The target is a NifU family protein from Megasphaera, or possibly a single domain of it. The site is a largely helical surface, bordered by a cysteine-containing loop and a short strand, and the binder is an antibody Fv. None of these designs has been made or assayed, so every structure and binding effect is a prediction.

Target sequence: MNDSIKQQIESVLEKEIRPILAEHQGDVAIVDYTNHILRIRLTGKCSGCPSAQLTTEELIGNKIRESIPEVQDIILVTGVSDSLIAQAKDILRMRHMQR

Starting binder: VH: QVQLQQSAAELARPGASVKMSCKASGYDVTGAIIHWVKQRPGQGLEWIGYIRVYNGGAEYNQNFKDKTTLTADKSSSTAYMQLNSLTSEDSAVYYCARLGHFSGFAYWGQGTLVTVSA VL: DIVLTQSPASLAVSLGQRATISCRASESIDAFGESLLNWFQQTPGQPPKLLIYGASKLQSGVPARFSGSGSGTDFSLNIHPMEEDDTAMYFCQQILSLPFTFGGGTKLEIK

Predicted starting complex, target first:
């Protein structure tokens, strides 16, 4: 992948997106950028409900497509669920207890 | 500014289908997410679902999953809603709407009246 | 689904007086220190018009005589002073979780 495109994406996020998200105690992380598809994850308060997720997706999508036409699609990743994270933590605690 | 223009009123028979449109214009249309809302006379407002115009990805209220089909045309910034197997319960005004950033539904179309009459 | 219950269903208020409309949610609609509750005004033949978002934040272009308050499950819309143009239907809406849901509406009239 082109490191210049990844740097451009991060620049747009820092300059135009994160200041807006920070006013609402939210943030965004790049999950990856492969094959012209940007995958992002919302963090903080903007990840807490569908309306915040939808408006943030729309904002980021518009800014990225305007600035970096090489980005063909933007996918909001809801990846590992809180339930799966809790299960993983329980497994690690069980292994610790067996010691 | 942001505008949502809806297609004209529809008169249909029970059992038919109708397809209505919502064209987004103004600011930020390329990434538009269009929501649909039903309002029957004397009853409240019901959220139907939304569609991402740029890729056609849609989500439905379970109550409308079998009644409605949401589609979009990216090149014209237009969302479509088709109502299938019409009954008198489908007679309503149907609105499209967009969320404002970190606010509520600030942008509404003018509505499309659907009348289902035997 | 989150059910929103508005009261009263109908309200008549004299010019210049205060109108108060209540909306109660079946479960909390707070997230991260905000209440995700909108208020709309609707006159016949028109789409809903957003008045208040975030339970208490005034939408641009809406007169300051409209105000919202509440958190958790209990919310109110206040109109003071009441004016003739305020005769309309009023709806609350939650946007915390899908499906988004609306209250049943309150008809507000001049007494």
């Amino acid at each position: 992948m082109n490191d210049s495109i990844k740097q451009q994406i991060e620049s747009v996020l820092e300059k135009e997106i994160r200041p807006i998200l920070a006013e609402h105690q939210g943030d965004v992380a790049i999950v990856d950028y492969t094959n012209h598809i940007l995958r992002i994850r919302l963090t903080g308060k903007c990840s807490g409900c569908p309306s915040a997720q939808l408006t943030t997706e729309e904002l980021i999508g518009n800014k990225i497509r305007e600035s970096i036409p090489e980005v063909q699609d933007i996918i909001l990743v809801t990846g590992v669920s809180d339930s799966l994270i809790a299960q993983a933590k329980d497994i690690l605690r069980m292994r610790h207890m067996q010691r | 500014q942001v505008q949502l223009q809806q297609s004209a009123a529809e008169l249909a028979r029970p059992g038919a289908s109708v397809k209505m449109s919502c064209k987004a214009s103004g600011y930020d249309v390329t990434g538009a997410i269009i929501h649909w809302v039903k309002q029957r006379p004397g009853q409240g407002l019901e959220w139907i679902g939304y569609i991402r115009v740029y890729n056609g990805g849609a989500e439905y209220n379970q109550n409308f999953k079998d009644k409605t089909t949401l589609t979009a045309d990216k090149s014209s910034s237009t969302a479509y809603m088709q109502l299938n197997s019409l009954t008198s319960e489908d007679s309503a005004v149907y609105y499209c709407a967009r969320l404002g950033h970190f606010s509520g539904f600030a942008y509404w179309g003018q509505g499309t009246l659907v009348t289902v009459s035997a | 689904d989150i059910v929103l219950t508005q009261s009263p269903a109908s309200l008549a208020v004299s010019l210049g007086q205060r109108a108060t409309i209540s909306c109660r949610a079946s479960e909390s609609i707070d997230a991260f220190g905000e209440s995700l509750l909108n208020w709309f005004q609707q006159t016949p033949g028109q789409p809903p018009k957003l008045l208040i978002y975030g339970a208490s934040k005034l939408q641009s272009g809406v007169p300051a005589r409209f105000s919202g308050s509440g958190s958790g499950t209990d919310f109110s819309l206040n109109i003071h002073p009441m004016e003739e143009d305020d005769t309309a239907m009023y709806f609350c809406q939650q946007i915390l979780s899908l499906p988004f849901t609306f209250g049943g509406g309150t008809k507000l009239e001049i007494k």

Numbering runs sequentially along each chain and follows no antibody scheme. Binder residues carry the label VH or VL, and unlabelled residues belong to the target. The site includes helical residues around Ile20–His24 and Pro50–Arg65, the loop at Lys45–Cys49 and the strand at Asp73–Ile75. Each variant is built on and compared with the incumbent, the best design up to that point.

## Variant 1: VH G31Y

VH Gly31, in CDR-H1, forms a backbone hydrogen bond to Asn62. In the G31Y variant, predicted recognition of the target is about equal to that of the starting design, which remains the incumbent.

The tyrosine keeps that bond and packs against Gly61, Asn62, Arg65 and Ile74. However, VH Thr30 loses its hydrogen bond to Asn62 and VH Tyr54 its contact with Arg65, so gains and losses may cancel.

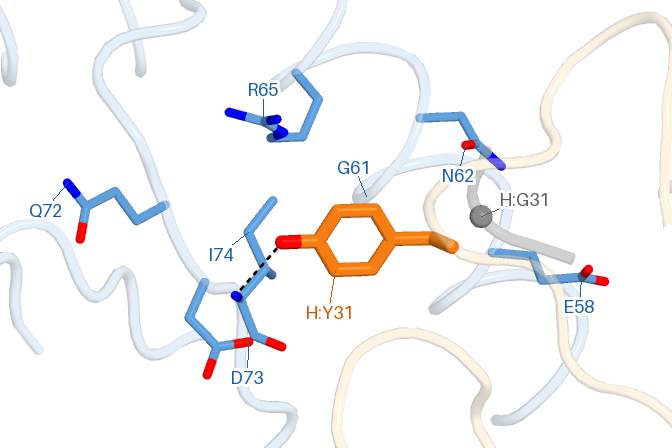
VH G31Y near Gly61, Asn62, Arg65 and Ile74, with the old side chain in gray, the new one in orange and target residues in blue. Here and below, any dashes link polar atoms that lie close in one sampled model; the text goes by what most predictions agree on, which may be fewer bonds.

## Variant 2: VH Y27E and VL E34Q

VH Tyr27 only grazes Lys63, and VL Glu34 only grazes His24. Bearing Y27E and E34Q, the binder is expected to bind with essentially unchanged strength, and neither change is kept.

Neither new residue holds a steady contact, which suggests that both lie at the margin of this interface. VH Leu99 leaves Ser51 and VH His101 leaves Leu59, at no evident net cost.

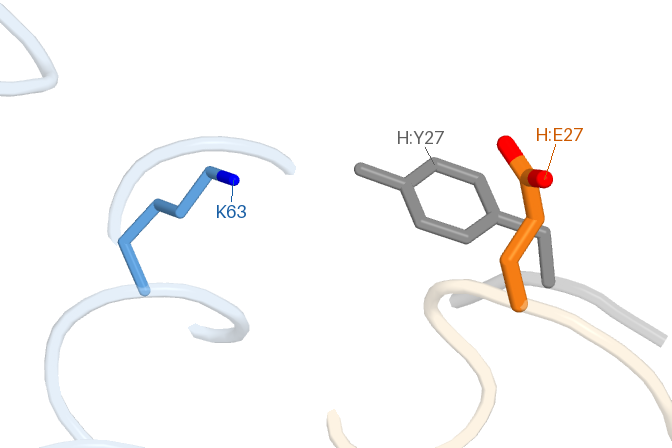
VH Y27E with the target's Lys63.

## Variant 3: VH H101F

VH His101, in CDR-H3, packs against Leu59. For this binder, H101F is predicted to help binding, and the variant becomes the incumbent.

The phenylalanine reaches Ile20, Leu21, His24, Thr55 and Thr56 as well as Leu59. This patch is rich in aliphatic groups, and a nonpolar ring probably covers it better than a polar imidazole. The neighbouring VH Phe102 gives up Ile20 and gains Lys45 and Cys46.

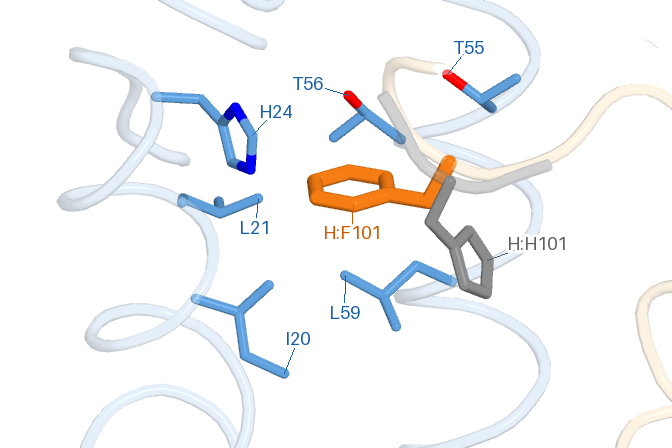
VH H101F among Ile20, Leu21, His24, Thr55, Thr56 and Leu59.

## Variant 4: VH G100A

VH Gly100 makes only glancing contact with Thr55. Per the model, G100A probably lowers affinity for the target, so the glycine stays.

Alanine comes no closer to engaging Thr55. VH Phe102 exchanges Lys45 for Leu21 and Thr55, while VL Ile95 and VL Phe100 lose contacts with Ser51. These indirect effects suggest that even a methyl group disturbs how CDR-H3 sits.

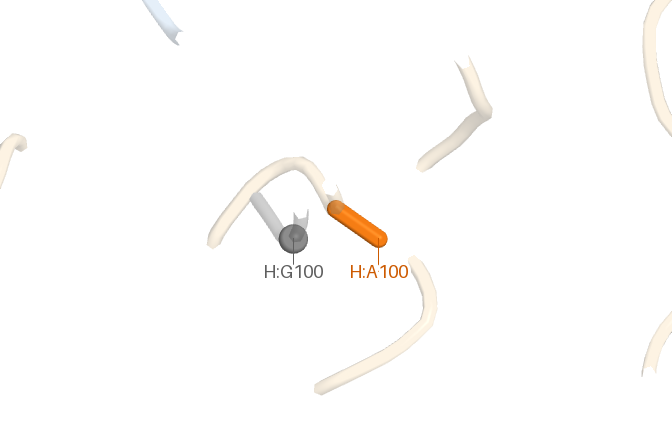
VH G100A, with no target residue close enough to be drawn.

## Variant 5: VH G31Y with VH Phe101

G31Y now enters the design carrying VH Phe101, where VH Gly31 still bonds to Asn62 through its backbone. The computed result for binding is near parity with the incumbent, and the change is not retained.

The tyrosine makes the same contacts as before, with the same losses at VH Thr30 and VH Tyr54. A salt bridge between VL Glu34 and Lys45 also disappears. There appears to be room for a ring here, but no net benefit.

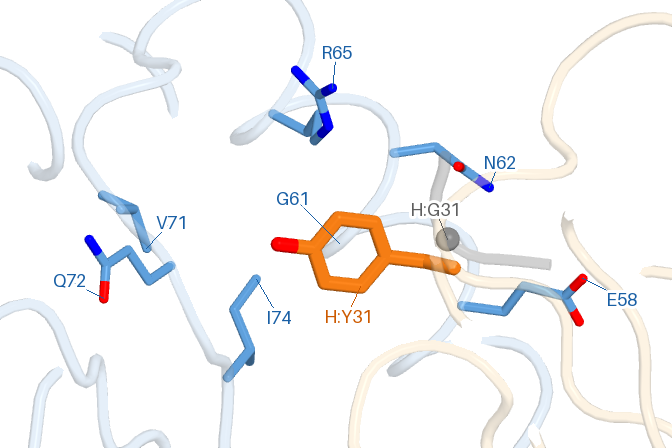
VH G31Y beside Glu58, Gly61, Asn62, Arg65 and Ile74.

## Variant 6: VH F101S

VH Phe101 covers the patch running from Ile20, Leu21 and His24 to Thr55, Thr56 and Leu59. In the F101S variant, modelled recognition is poorer than in the incumbent, which stands.

Serine merely brushes Thr55 and Leu59, and hydrogen bonds from VH Thr30 to Asn62 and VH Asn55 to Asp73 are lost. A small polar side chain presumably leaves the nonpolar patch uncovered.

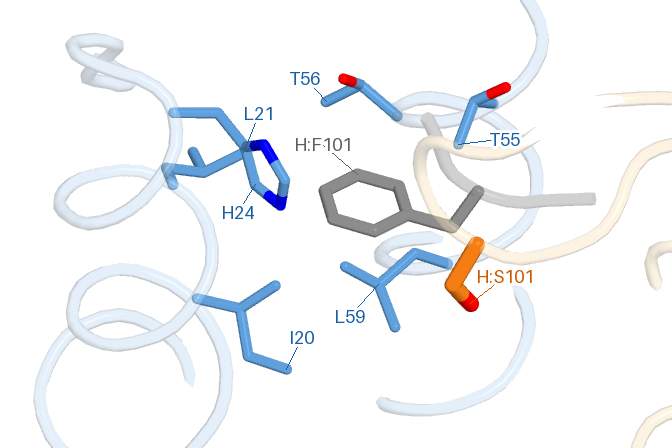
VH F101S with Ile20, Leu21, His24, Thr55, Thr56 and Leu59.

## Variant 7: VL F32I and VL F100Y

VL Phe32 lies against Lys45 and Gly48, and VL Phe100 against Ser51. Bearing F32I and F100Y, the binder is predicted to bind much less strongly, and both changes are discarded.

The isoleucine retains only Lys45, and the tyrosine contacts Pro50 instead of Ser51. A flat ring may fit the target's loop better than a branched chain, or the added hydroxyl may be poorly accommodated. The pair does not separate these possibilities.

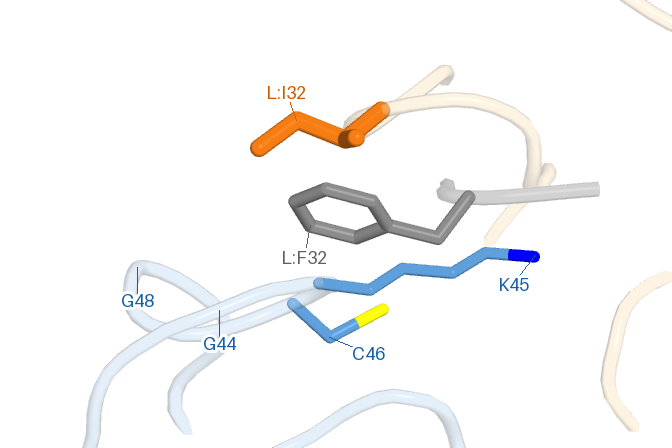
VL F32I beside Gly44, Lys45, Cys46 and Gly48.

## Variant 8: VH Y50G and VH N55H

In CDR-H2, VH Tyr50 packs on Leu54, while VH Asn55 packs against Asp73 and hydrogen-bonds to it. Together, Y50G and N55H are predicted to hinder binding severely, leaving the incumbent in place.

The variant cannot be placed reliably on the target, so its contacts are unknown. Glycine would remove the ring covering Leu54, and histidine might not reproduce the bond to Asp73. Either could contribute.

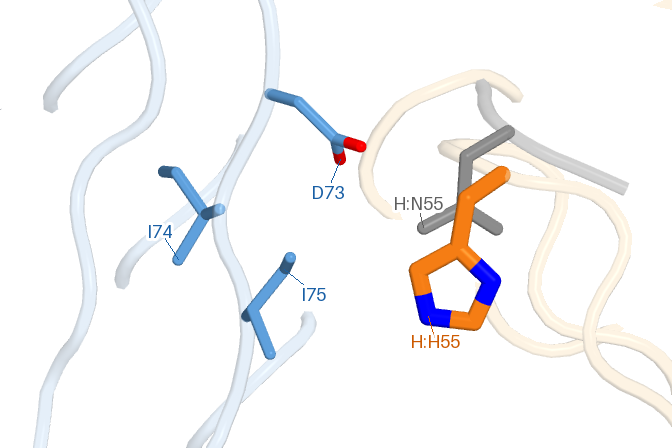
VH N55H near Asp73, Ile74 and Ile75, with the variant laid onto the incumbent's pose.

## Variant 9: VH R52N and VH Y54I

VH Arg52 forms a salt bridge with Glu57. VH Tyr54 hydrogen-bonds to the same glutamate and packs on Arg65 and Asp73. Per the model, R52N with Y54I probably lowers affinity sharply, and the pair is dropped.

No dependable binding mode emerges. Short, neutral asparagine cannot replace the salt bridge, and the isoleucine side chain cannot hydrogen-bond. Depriving Glu57 of both partners is a plausible cause, although neither change is isolated.

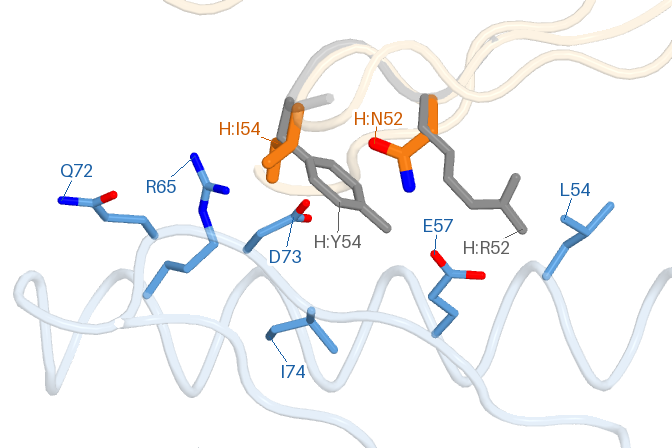
VH R52N and VH Y54I near Glu57, Arg65 and Asp73, with the variant laid onto the incumbent's pose.

## Variant 10: VH F101H and VL L96F

F101H returns histidine to the position where VH Phe101 spans Ile20, Leu59 and their neighbours. L96F replaces VL Leu96, which lightly touches Cys49 and Pro50. The predicted result is a loss of binding relative to the incumbent, and neither change is kept.

The histidine contacts only Leu59, and VL Phe96 remains as marginal as the leucine. Given variant 3, the reversion probably suffices to explain the loss.

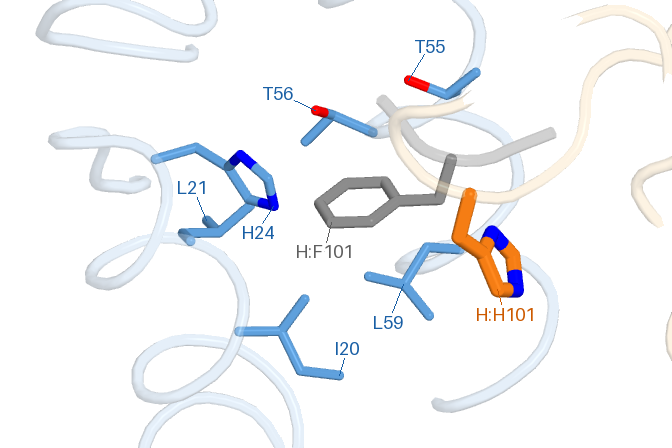
VH F101H with Ile20, Leu21, His24, Thr55, Thr56 and Leu59.

## Variant 11: VH Y54M and VL L36A

VH Tyr54 contacts Glu57, Arg65 and Asp73, and VL Leu36 rests on Cys49. In the variant with Y54M and L36A, computed recognition is far poorer, so the incumbent is unchanged.

The modelled complex is too uncertain to yield contacts. Alanine may be too short to reach Cys49, and methionine offers no hydroxyl to Glu57, but the loss cannot be assigned to either.

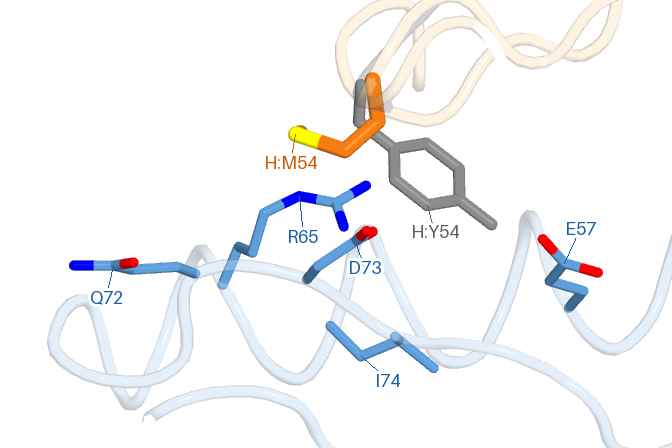
VH Y54M near Glu57, Arg65 and Asp73, with the variant overlaid in close-up.

## Variant 12: VH G100S

VH Gly100 sits at the edge of contact with Thr55. Bearing G100S, the binder is expected to bind far less strongly, and glycine is retained.

Serine also just skims Thr55, but the binder shifts on the target, losing hydrogen bonds to Asn62 and Asp73. Taken with G100A, this suggests that the loop needs the small size or backbone freedom of glycine.

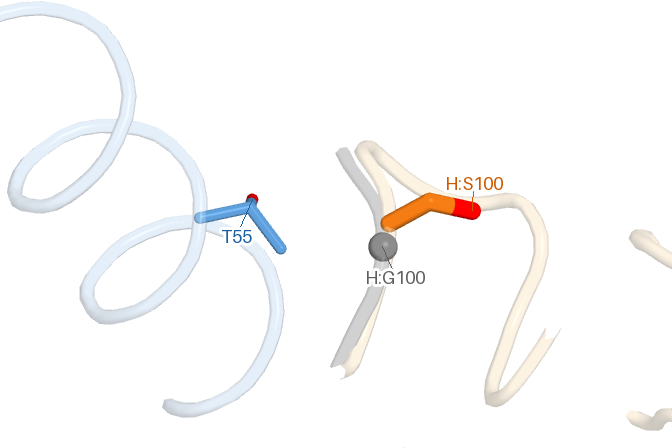
VH G100S with the target's Thr55.

## Variant 13: VH D28T and VH G31K

VH Asp28 and VH Gly31 both form backbone hydrogen bonds to Asn62. The aspartate also packs against it and lies near the like-charged Glu66. For this binder, D28T with G31K is predicted to hinder binding greatly, and both are set aside.

The threonine still packs on Asn62 and the lysine reaches Gly61 and Arg65, but both backbone bonds vanish, as do those from VH Thr30. Because tyrosine is tolerated at VH position 31, bulk alone is an unlikely cause. The lost bonds, or a positive charge beside Arg65, are more plausible.

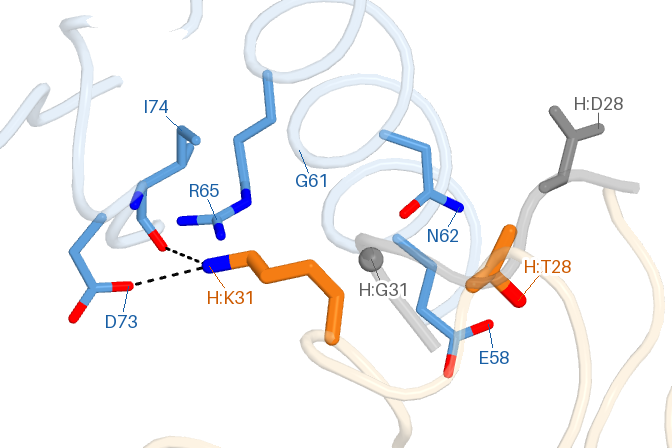
VH D28T and VH G31K near Gly61, Asn62 and Arg65.

## Variant 14: VH Y54L and VL I95S

VH Tyr54 bonds to Glu57 and packs on Arg65 and Asp73, while VL Ile95 packs on Ser51 and makes a backbone hydrogen bond to it. Per the model, Y54L with I95S probably boosts affinity, and this variant becomes the incumbent.

The leucine keeps only Arg65, and the serine scarcely meets Pro50 and Ser51, so direct contacts do not explain the gain. Elsewhere, VH Thr30 gains Arg65, VH Leu99 gains Leu54, and VH Phe102 takes over Leu21 from VH Phe101. The interface may settle more favorably, though neither change can be credited alone. The tyrosine's bond to Glu57 appears dispensable here, which directs suspicion toward R52N and L36A in variants 9 and 11.

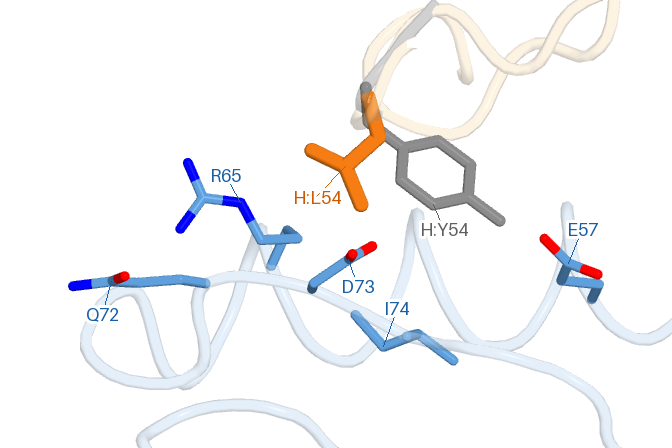
VH Y54L near Glu57, Arg65 and Asp73.

## Variant 15: VH D28A and VH L99H

VH Asp28 packs on Asn62 and bonds to it through the backbone, and VH Leu99 lies against Ser51, Leu54 and Thr55. For D28A with L99H, the computed result is a large loss of binding, and the incumbent stands.

No trustworthy pose is obtained. A polar ring may fit poorly against Leu54, or alanine may weaken the hold on Asn62, but the two effects cannot be distinguished.

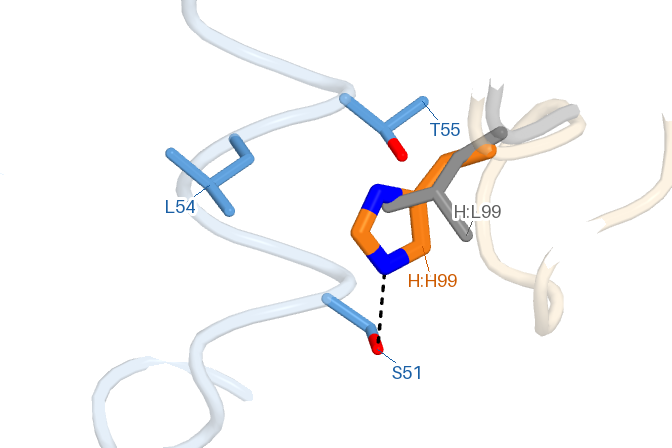
VH L99H near Ser51, Leu54 and Thr55.

## The resulting design and the needs of the site

The best design is variant 14, which carries VH H101F, VH Y54L and VL I95S. Its predicted binding is far better than that of the starting design, and its interface is modelled with moderate confidence.

Final binder: VH: QVQLQQSAAELARPGASVKMSCKASGYDVTGAIIHWVKQRPGQGLEWIGYIRVLNGGAEYNQNFKDKTTLTADKSSSTAYMQLNSLTSEDSAVYYCARLGFFSGFAYWGQGTLVTVSA VL: DIVLTQSPASLAVSLGQRATISCRASESIDAFGESLLNWFQQTPGQPPKLLIYGASKLQSGVPARFSGSGSGTDFSLNIHPMEEDDTAMYFCQQSLSLPFTFGGGTKLEIK

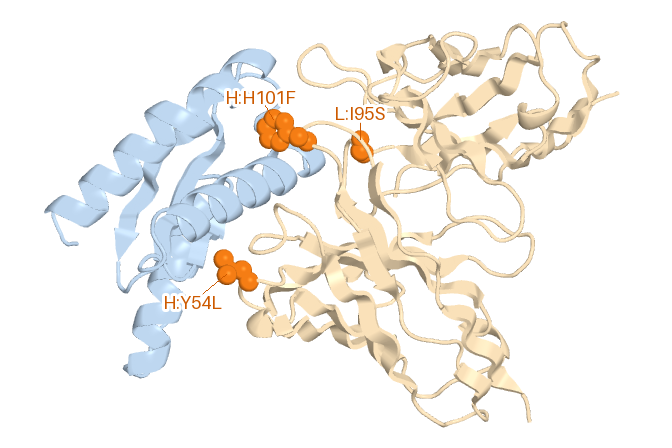
The final complex, with the target in pale blue, the binder in pale orange and the side chains that differ from the start as orange spheres.

The predictions most clearly favor a large nonpolar ring at VH position 101, covering Ile20, His24, Thr55 and Leu59, with glycine before it and VH Phe102 alongside on Leu21. They disfavor histidine or serine at VH position 101, and even the small side chains of alanine and serine at VH position 100.

Support for the rest comes from the modelled contacts and paired changes, and is less direct. The favored design meets Glu57 and Glu58 with the positive charges of VH Arg52 and VH Arg98. It offers Asn62 backbone hydrogen bonds from VH Asp28, VH Thr30 and VH Gly31, and gives Asp73 a polar partner in VH Asn55. Nonpolar side chains cover Leu54 (VH Ile33, VH Tyr50 and VH Leu99) and the region from Cys46 to Pro50 (VL Phe32, VL Leu36, VL Leu98 and VL Phe100). Leucine at VH position 54 is favored in combination with serine at VL position 95.

The predictions argue against trimming the cover on Leu54 or Cys49, removing the charge opposite Glu57, or disturbing the bonds to Asn62. Extra contacts, such as those of tyrosine at VH position 31, bring no expected benefit when they displace existing ones.